Q: The target is a single-stranded DNA-binding protein from Acetomicrobium, and the sequence shown may be one domain of it. Target sequence: MENLTLKEKMDVNEVKISGYLHFLSGESIKENRCGRYFQCSIRRDFIDINGEPRHDYLLLRTYDPRIEEILCSLEDGAPIYVEGEARSSLGSGKMYILIKNVEPLS
The binder is a 122-residue nanobody. Starting design: QVQLVESGGGLVQAGGSLRLSCAASGRTSSIDAVGWFRQAPGKERDIVAAIWLRNGKLYYADSVKGRFTISRDNAKNTVYLQMNSLKPEDTAVYYCNAGMDDPASGRYVYSWGQGTQVTVSS

This is the structural model for those sequences.
Amino acid sequence: MENLTLKEKMDVNEVKISGYLHFLSGESIKENRCGRYFQCSIRRDFIDINGEPRHDYLLLRTYDPRIEEILCSLEDGAPIYVEGEARSSLGSGKMYILIKNVEPLS
Amino acid sequence: QVQLVESGGGLVQAGGSLRLSCAASGRTSSIDAVGWFRQAPGKERDIVAAIWLRNGKLYYADSVKGRFTISRDNAKNTVYLQMNSLKPEDTAVYYCNAGMDDPASGRYVYSWGQGTQVTVSS
Repeated sequence: MENLTLKEKMDVNEVKISGYLHFLSGESIKENRCGRYFQCSIRRDFIDINGEPRHDYLLLRTYDPRIEEILCSLEDGAPIYVEGEARSSLGSGKMYILIKNVEPLS
Repeated sequence: QVQLVESGGGLVQAGGSLRLSCAASGRTSSIDAVGWFRQAPGKERDIVAAIWLRNGKLYYADSVKGRFTISRDNAKNTVYLQMNSLKPEDTAVYYCNAGMDDPASGRYVYSWGQGTQVTVSS
């Protein structure tokens, strides 16, 4: 890939992340003005700035039935790699990752 | 809610081994992660190793990689730190902690043990 121009750099929104698939305890299938979508999360374990172990659950969303099928074929806790973009929900402002690609890691 | 008791410390010659235990009691099913820390005189407390119980992910500080092993026995609610090839610089009070989500506050909180002394003589 060639170097990006200054204007192209202003349009970058890429997330590449790995962790463990976590299905939500509540409703995973929802609908909005963009259509039907599936939500789950990716769990990451890390050592925080204070040198202590912690975890995050980062919300994932897809409108693509093929990606939903891949996710639903996996068990809770399965290791995954996700490519996507950072988005926020209108109204609440909660951040989520819109999945472009998901890859099971074992 | 969760109480932790460390054991297994003592005096050992350089090159020797010790196995520390961190026994948990109380609401042990709420424990998300267990960490081992150490503090030498005049130094800050530093993380040595950790295990996240849900998925079994491990962490080791660079200074102990290849020499120390963290493990668990779920039946006994105990996490172990196997310390091999001990050096005088490993001399410290070793603490375990248990991290868990606190639903009442919405925060991630820690419970600490009281510590066990490890002394490595040259």
Where do the two meet?

A: Mostly on the target's strands: Y20 to H22, R43 to I47, G51 to H55, Y57 and G77, with D76 in a loop. The nanobody's CDR2 does much of the work. W52 lies across the target's D45, F46, I47 and P53, R54 pairs with D76 and bonds to H22 and Y57, N55 touches Y20 and D45, K57 bonds to the backbone of D45, and Y59 meets I47. CDR1 adds D32, which faces R43 and H55. CDR3 adds D101 at H55, Y108 at R54 and H55, and Y110 at E52 and P53. Binder residues are numbered straight along the chain, not by an antibody scheme.

Q: How are the designs compared?

A: By computation alone: both the structures and the verdicts on binding come from modelled complexes and their interface scores, not from measurements. Each design is judged against the template, the best design so far.

Q: Start with CDR1. A33 is a small residue resting against the target's P53. What does A33W do?

A: The design is predicted to bind worse, so the template keeps A33. The model finds no placement for W33 that can be trusted, so there are no new contacts to read. An inference from size is that a large indole has little room where a methyl group sat against P53.

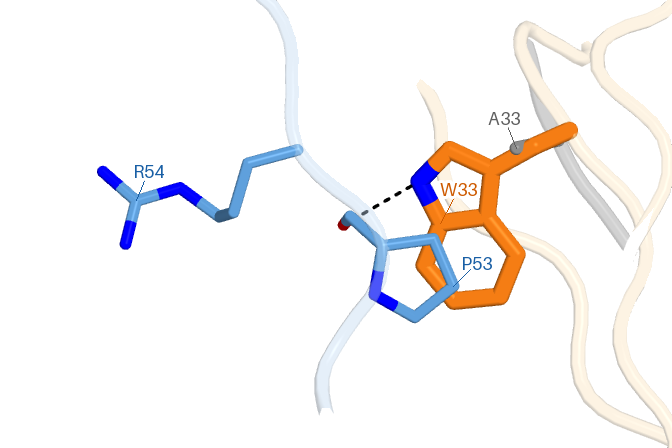
Close-up of A33W, with the old side chain in gray, the new one in orange and the target's P53 and R54 in blue. Here and below, any dashes link polar atoms that lie close in one sampled model; the text follows the consensus of the predictions, so the two can differ.

Q: Now CDR3. Y110 lies against the target's E52 and P53, and its side chain hydrogen-bonds to the backbone of P53. What about Y110V?

A: Predicted affinity increases, and V110 joins the template. The edit gives up the hydrogen bond and the contact with P53, leaving only a light touch on E52. Two neighbours gain, though: the binder's N97 now hydrogen-bonds to E52, and the side chain of Y108 bonds to the backbone of P53. The smaller valine may leave these residues freer to reach the target.

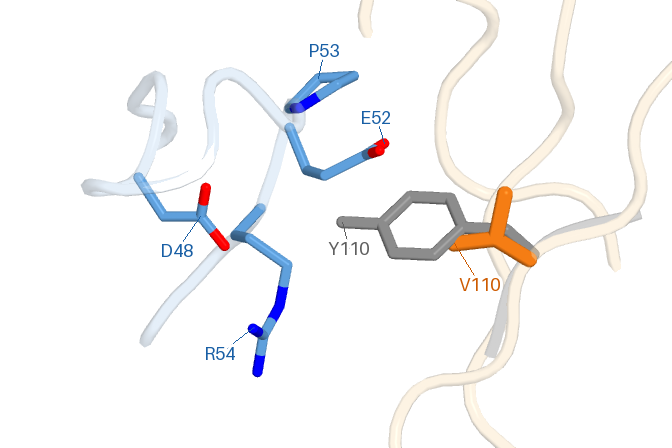
Close-up of Y110V, with the target's D48, E52, P53 and R54.

Q: Y59, at the end of CDR2, sets its ring against the target's I47. How does Y59P fare?

A: It is far inferior by the score, and Y59 stays. The modelled complex no longer has a dependable arrangement. Proline has no aromatic ring to cover I47 and is also rigid in the backbone, and either could plausibly contribute.

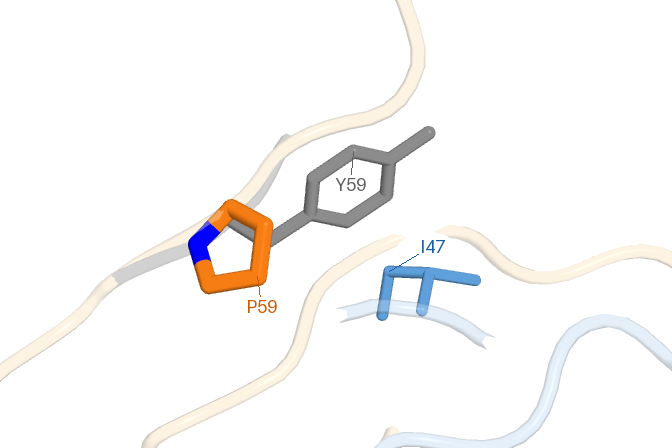
Close-up of Y59P, laid onto the earlier design's pose, with the target's I47.

Q: Back to position 33, still alanine beside P53. What does the branched A33I do?

A: This design is predicted to bind far worse, and the template is unchanged. As with tryptophan, no reliable pose emerges. Isoleucine is much smaller than tryptophan but still bulkier than alanine, so a limit on size at this position would fit both results.

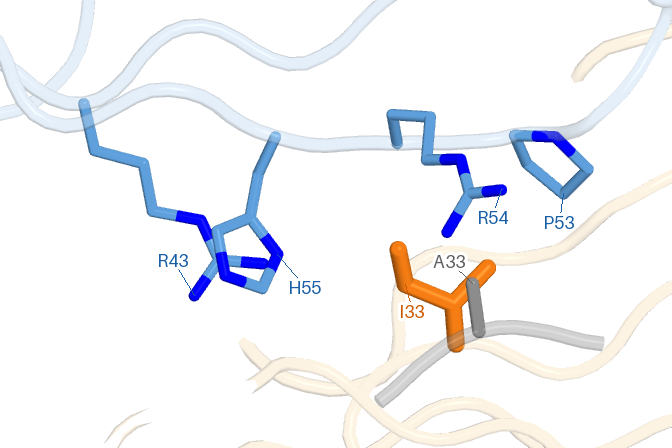
Close-up of A33I, with the target's R43, P53, R54 and H55.

Q: Next is a pair, N55S/D101Q. N55 in CDR2 touches the target's Y20 and hydrogen-bonds to D45, while D101 in CDR3 hydrogen-bonds to H55. What happens when both change?

A: Predicted affinity decreases sharply, and neither edit is kept. The model gives no secure position for either new residue. Serine is shorter than asparagine, and glutamine lacks aspartate's negative charge, so both contacts may suffer. This design alone can't say which edit does the harm.

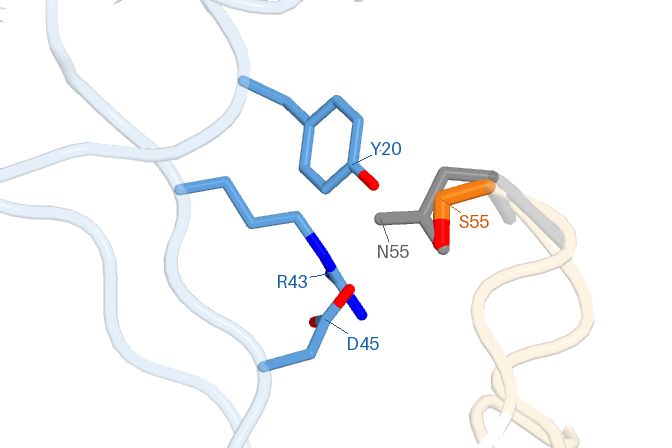
Close-up of N55S, laid onto the earlier design's pose, with the target's Y20, R43 and D45.

Q: D32 in CDR1 forms a salt bridge with the target's R43 and also bonds to and lies against H55. What about D32L?

A: By the score it is far inferior, so D32 remains. The binding pose is lost to confident prediction. Leucine is uncharged and can form neither the salt bridge nor the hydrogen bond, which probably leaves R43 without its partner.

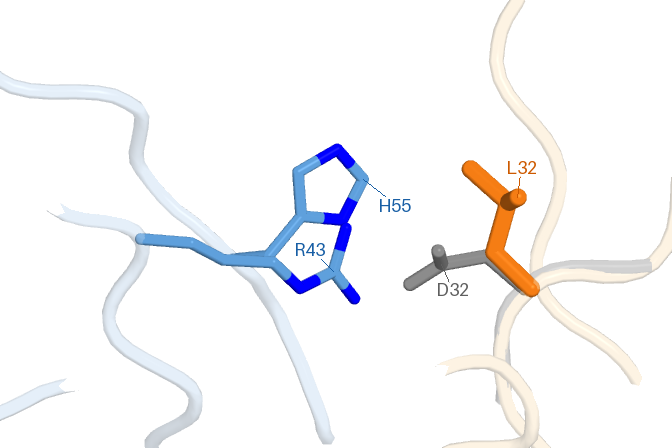
Close-up of D32L, laid onto the earlier design's pose, with the target's R43 and H55.

Q: Y108 in CDR3 lies over the target's R54 and H55, and in the current template its side chain also hydrogen-bonds to the backbone of P53. Does Y108L change much?

A: Yes: the design is predicted to bind far worse, and the template keeps Y108. The predicted placement is too uncertain to interpret. Leucine is greasy but has neither an aromatic ring nor a hydroxyl, so it likely can't replace both roles of the tyrosine.

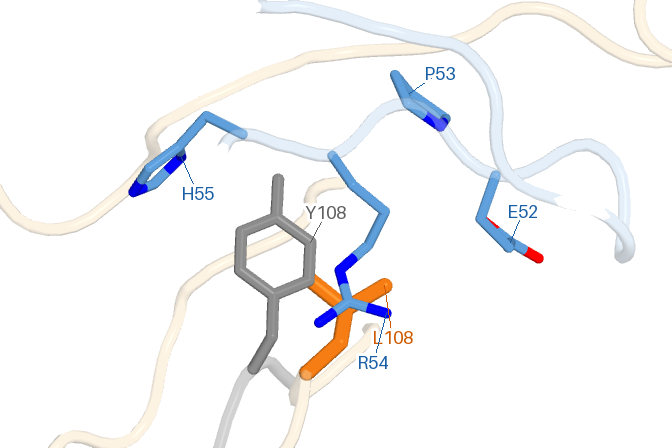
Close-up of Y108L, with the target's E52, P53, R54 and H55.

Q: Here is another pair, R54Q/Y108E. The binder's R54, in CDR2, forms a salt bridge with the target's D76, hydrogen-bonds to H22 and lies along R43, despite the like charge. Y108 has the contacts just described. How does the pair do?

A: Predicted affinity falls a long way, and both edits are dropped. No trustworthy pose remains. Glutamine can't form the salt bridge to D76, and glutamate lacks the tyrosine's ring, so either loss might matter. The two effects can't be separated here.

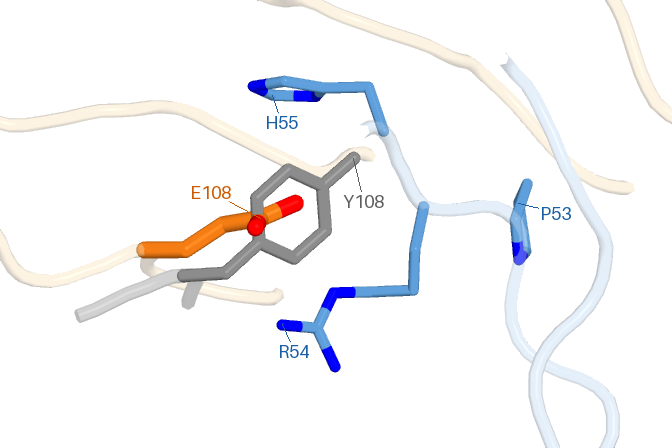
Close-up of Y108E, laid onto the earlier design's pose, with the target's P53, R54 and H55.

Q: Then D32E/R107E. D32 still pairs with the target's R43 and bonds to H55, while R107 in CDR3 has no steady contact with the target. What do these two do together?

A: The design is predicted to bind better, and both edits enter the template. E32 keeps the salt bridge with R43 and still lies against H55, though the hydrogen bond to H55 is gone. E107, like the arginine before it, has no steady contact. Keeping the negative charge at 32 probably preserves the pairing with R43, but the contacts don't explain the gain, and the credit can't be divided between the edits.

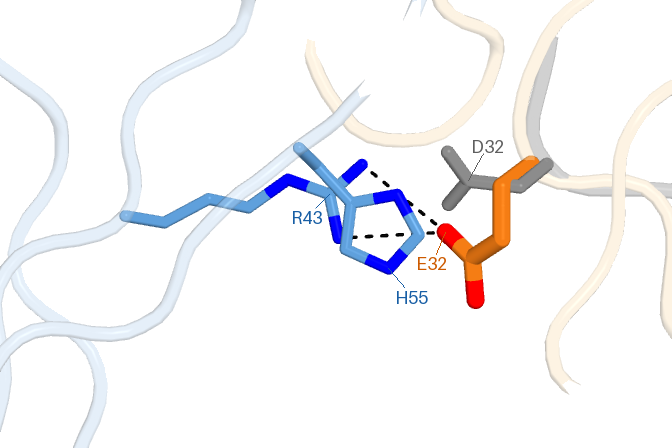
Close-up of D32E, with the target's R43 and H55.

Q: N55 again, now touching only the target's Y20 in the template. What about N55D?

A: This one is far inferior by the score, so N55 stays for now. The model can't place the variant with confidence. Aspartate is nearly the same size as asparagine, so the new negative charge is the likelier problem, perhaps because the target's own D45 is close by.

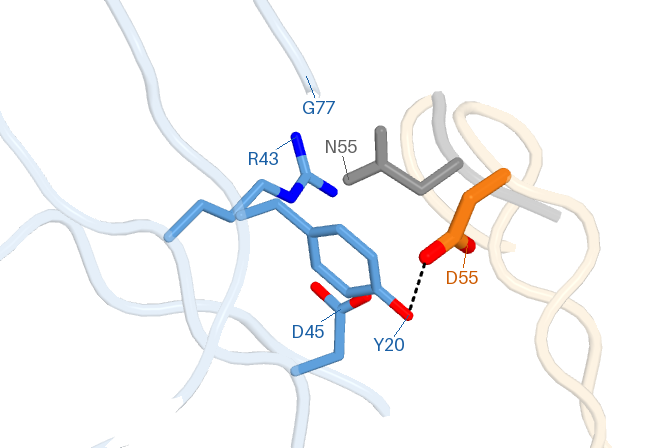
Close-up of N55D, with the target's Y20, R43, D45 and G77.

Q: D101, which hydrogen-bonds to the target's H55, was earlier changed only as part of a pair. What does D101N do alone?

A: It is predicted to bind far worse, and D101 is retained. Again there is no pose to rely on. Asparagine matches aspartate closely in size and can still hydrogen-bond, so the missing negative charge is the plainest suspect. The glutamine in the earlier pair was neutral too, which is consistent but doesn't prove the point.

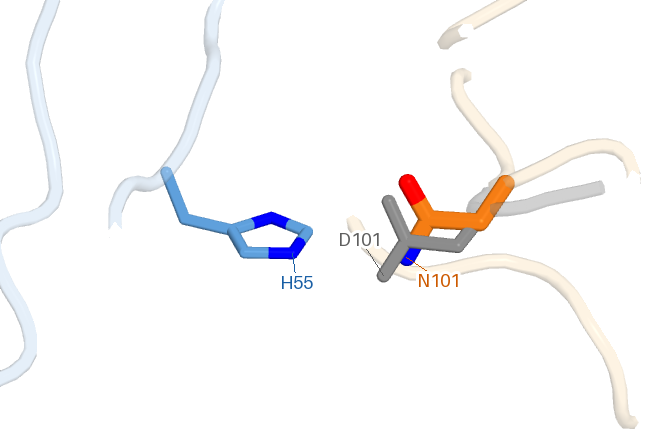
Close-up of D101N, with the target's H55.

Q: A50 in CDR2 rests on the target's P53. A50S adds a single hydroxyl. What follows?

A: Predicted affinity drops far below the template's, and A50 stays. The predicted interface loses its confident arrangement. A polar group may be unwelcome against the nonpolar P53, but the size of the drop is surprising for so small an edit, and the contacts don't account for it.

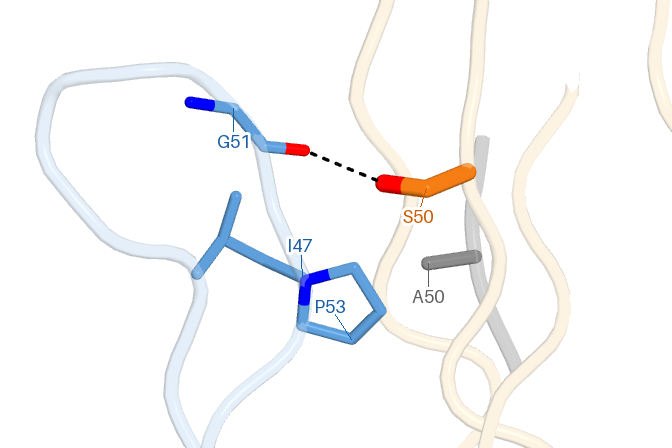
Close-up of A50S, with the target's I47, G51 and P53.

Q: W52, also in CDR2, spans the target's D45, F46, I47 and P53, and its side chain hydrogen-bonds to the backbone of R54. What about W52H?

A: The edit makes the design far inferior by the score, and it isn't adopted. No firm pose survives. Histidine is aromatic but smaller and more polar than tryptophan, so it probably can't cover the same broad, partly greasy patch.

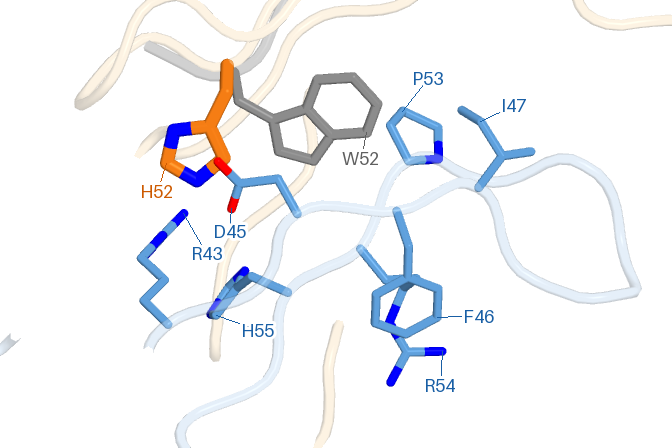
Close-up of W52H, laid onto the earlier design's pose, with the target's R43, D45, F46, I47, P53, R54 and H55.

Q: Y108E came up earlier alongside R54Q. What does it do by itself, with Y108 still contacting the target's P53, R54 and H55?

A: Alone, it is still predicted to bind far worse, so the template holds on to Y108. The model again offers no dependable placement. Glutamate could in principle attract R54, but its charge doesn't appear to make up for the lost aromatic ring. This edit is therefore damaging enough by itself, while the effect of R54Q remains unknown.

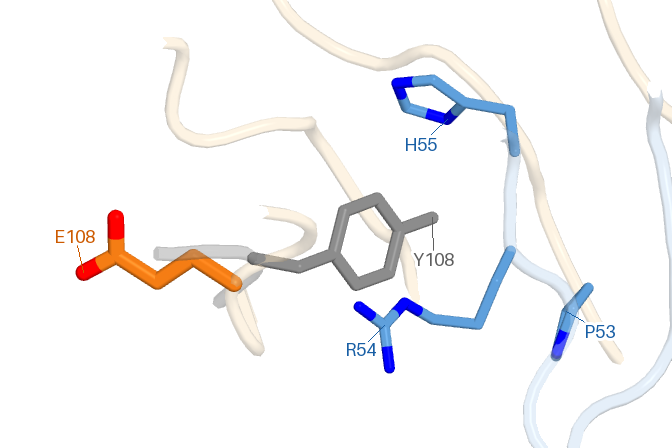
Close-up of Y108E, laid onto the earlier design's pose, with the target's P53, R54 and H55.

Q: Position 55 once more. N55 touches only the target's Y20. What does N55Y do?

A: Predicted affinity increases, and Y55 becomes part of the template. The tyrosine touches Y20, R43, D76 and G77, and hydrogen-bonds to H22 and D76. The binder's K57 also gains contact with Y20 and D45, while A33 loses its contact with P53. A large aromatic side chain with a hydroxyl likely suits this spot because it can cover more surface and still bond to polar neighbours.

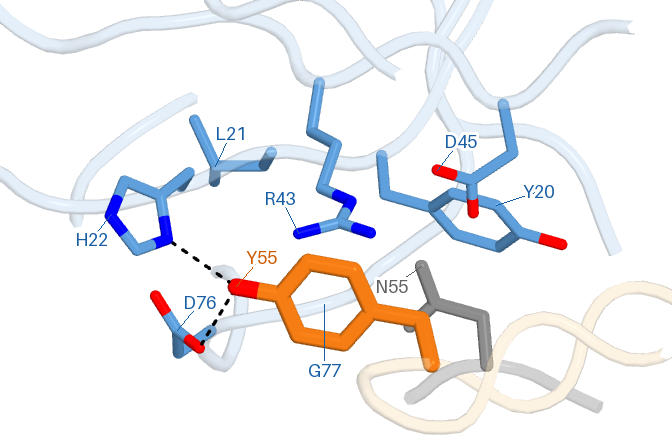
Close-up of N55Y, with the target's Y20, L21, H22, R43, D45, D76 and G77.

Q: Now the pair Y55H/Y108F. Y55 has the broad contacts just listed, and Y108 contacts R54 and H55 and bonds to the backbone of P53. How does this design compare?

A: It is predicted to bind worse, and the template keeps both tyrosines. H55 of the binder retains only Y20 and G77, with neither hydrogen bond. F108 still covers the target's R54 and H55 but, having no hydroxyl, loses the bond to P53. Elsewhere, the binder's I47 loses the target's I47, and K57 loses Y20. Both edits remove contacts, so the blame can't be assigned to one.

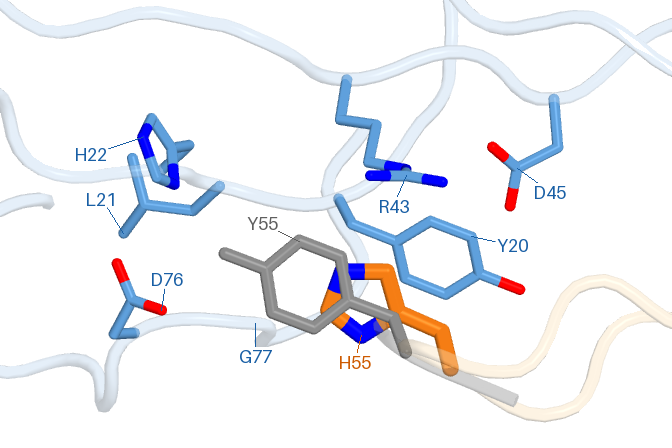
Close-up of Y55H, with the target's Y20, L21, H22, R43, D45, D76 and G77.

Q: And Y108N, a small polar residue in place of the same tyrosine?

A: The design is inferior by the score, so Y108 stays. N108 touches only the target's R54; the contact with H55 and the bond to the backbone of P53 are gone, and the binder's R54 loses its hydrogen bond to Y57. Asparagine is probably too small, and lacks the ring, to cover both R54 and H55.

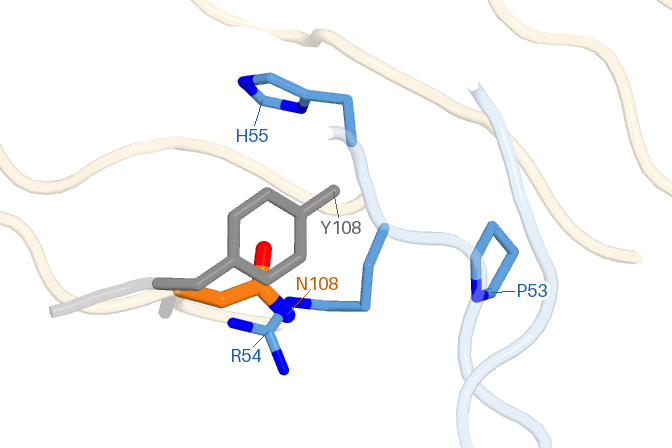
Close-up of Y108N, with the target's P53, R54 and H55.

Q: Which design stands best overall, and how does it compare with the start?

A: The best is the template carrying Y110V, D32E/R107E and N55Y. It is predicted to bind far better than the starting design, though its modelled interface is only moderately confident. Compared with the start, the binder's R54 no longer pairs with D76 or bonds to H22; Y55 now bonds to both. Final design: QVQLVESGGGLVQAGGSLRLSCAASGRTSSIEAVGWFRQAPGKERDIVAAIWLRYGKLYYADSVKGRFTISRDNAKNTVYLQMNSLKPEDTAVYYCNAGMDDPASGEYVVSWGQGTQVTVSS

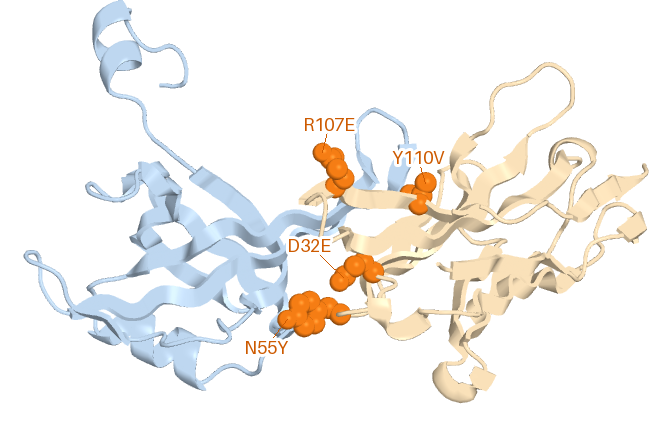
The whole final complex, with the target in pale blue, the binder in pale orange and the side chains that differ from the start as orange spheres.

Q: So what does this target want from a binder?

A: The predictions favor an aromatic CDR2 laid across the strands. W52 covers D45, F46, I47 and P53, and histidine is a poor substitute. Y59 should keep its ring on I47, at least in preference to proline. Position 55 favors a tyrosine that reaches Y20, H22, R43, D76 and G77; aspartate fares badly there, while serine and histidine were tried only in pairs that lost.

Charge matters at the edges. Position 32 favors an acid facing R43: leucine fails, and glutamate is accepted, though its own share of the gain is unresolved because R107E came with it. D101 should stay acidic beside H55, since even asparagine is costly.

In CDR3, Y108 is best left as tyrosine, over R54 and H55 and bonded to the backbone of P53. Leucine, glutamate and asparagine all lose there, and phenylalanine was tested only within a losing pair. Position 110 favors valine over tyrosine, a reminder that giving up a contact can pay when neighbours gain.

Near P53, keep A33 and A50 small. Tryptophan and isoleucine are both unfavorable at 33, and even serine is at 50. Alanine's own contact at 33 seems dispensable, since the best design lacks it, so what to avoid there is bulk.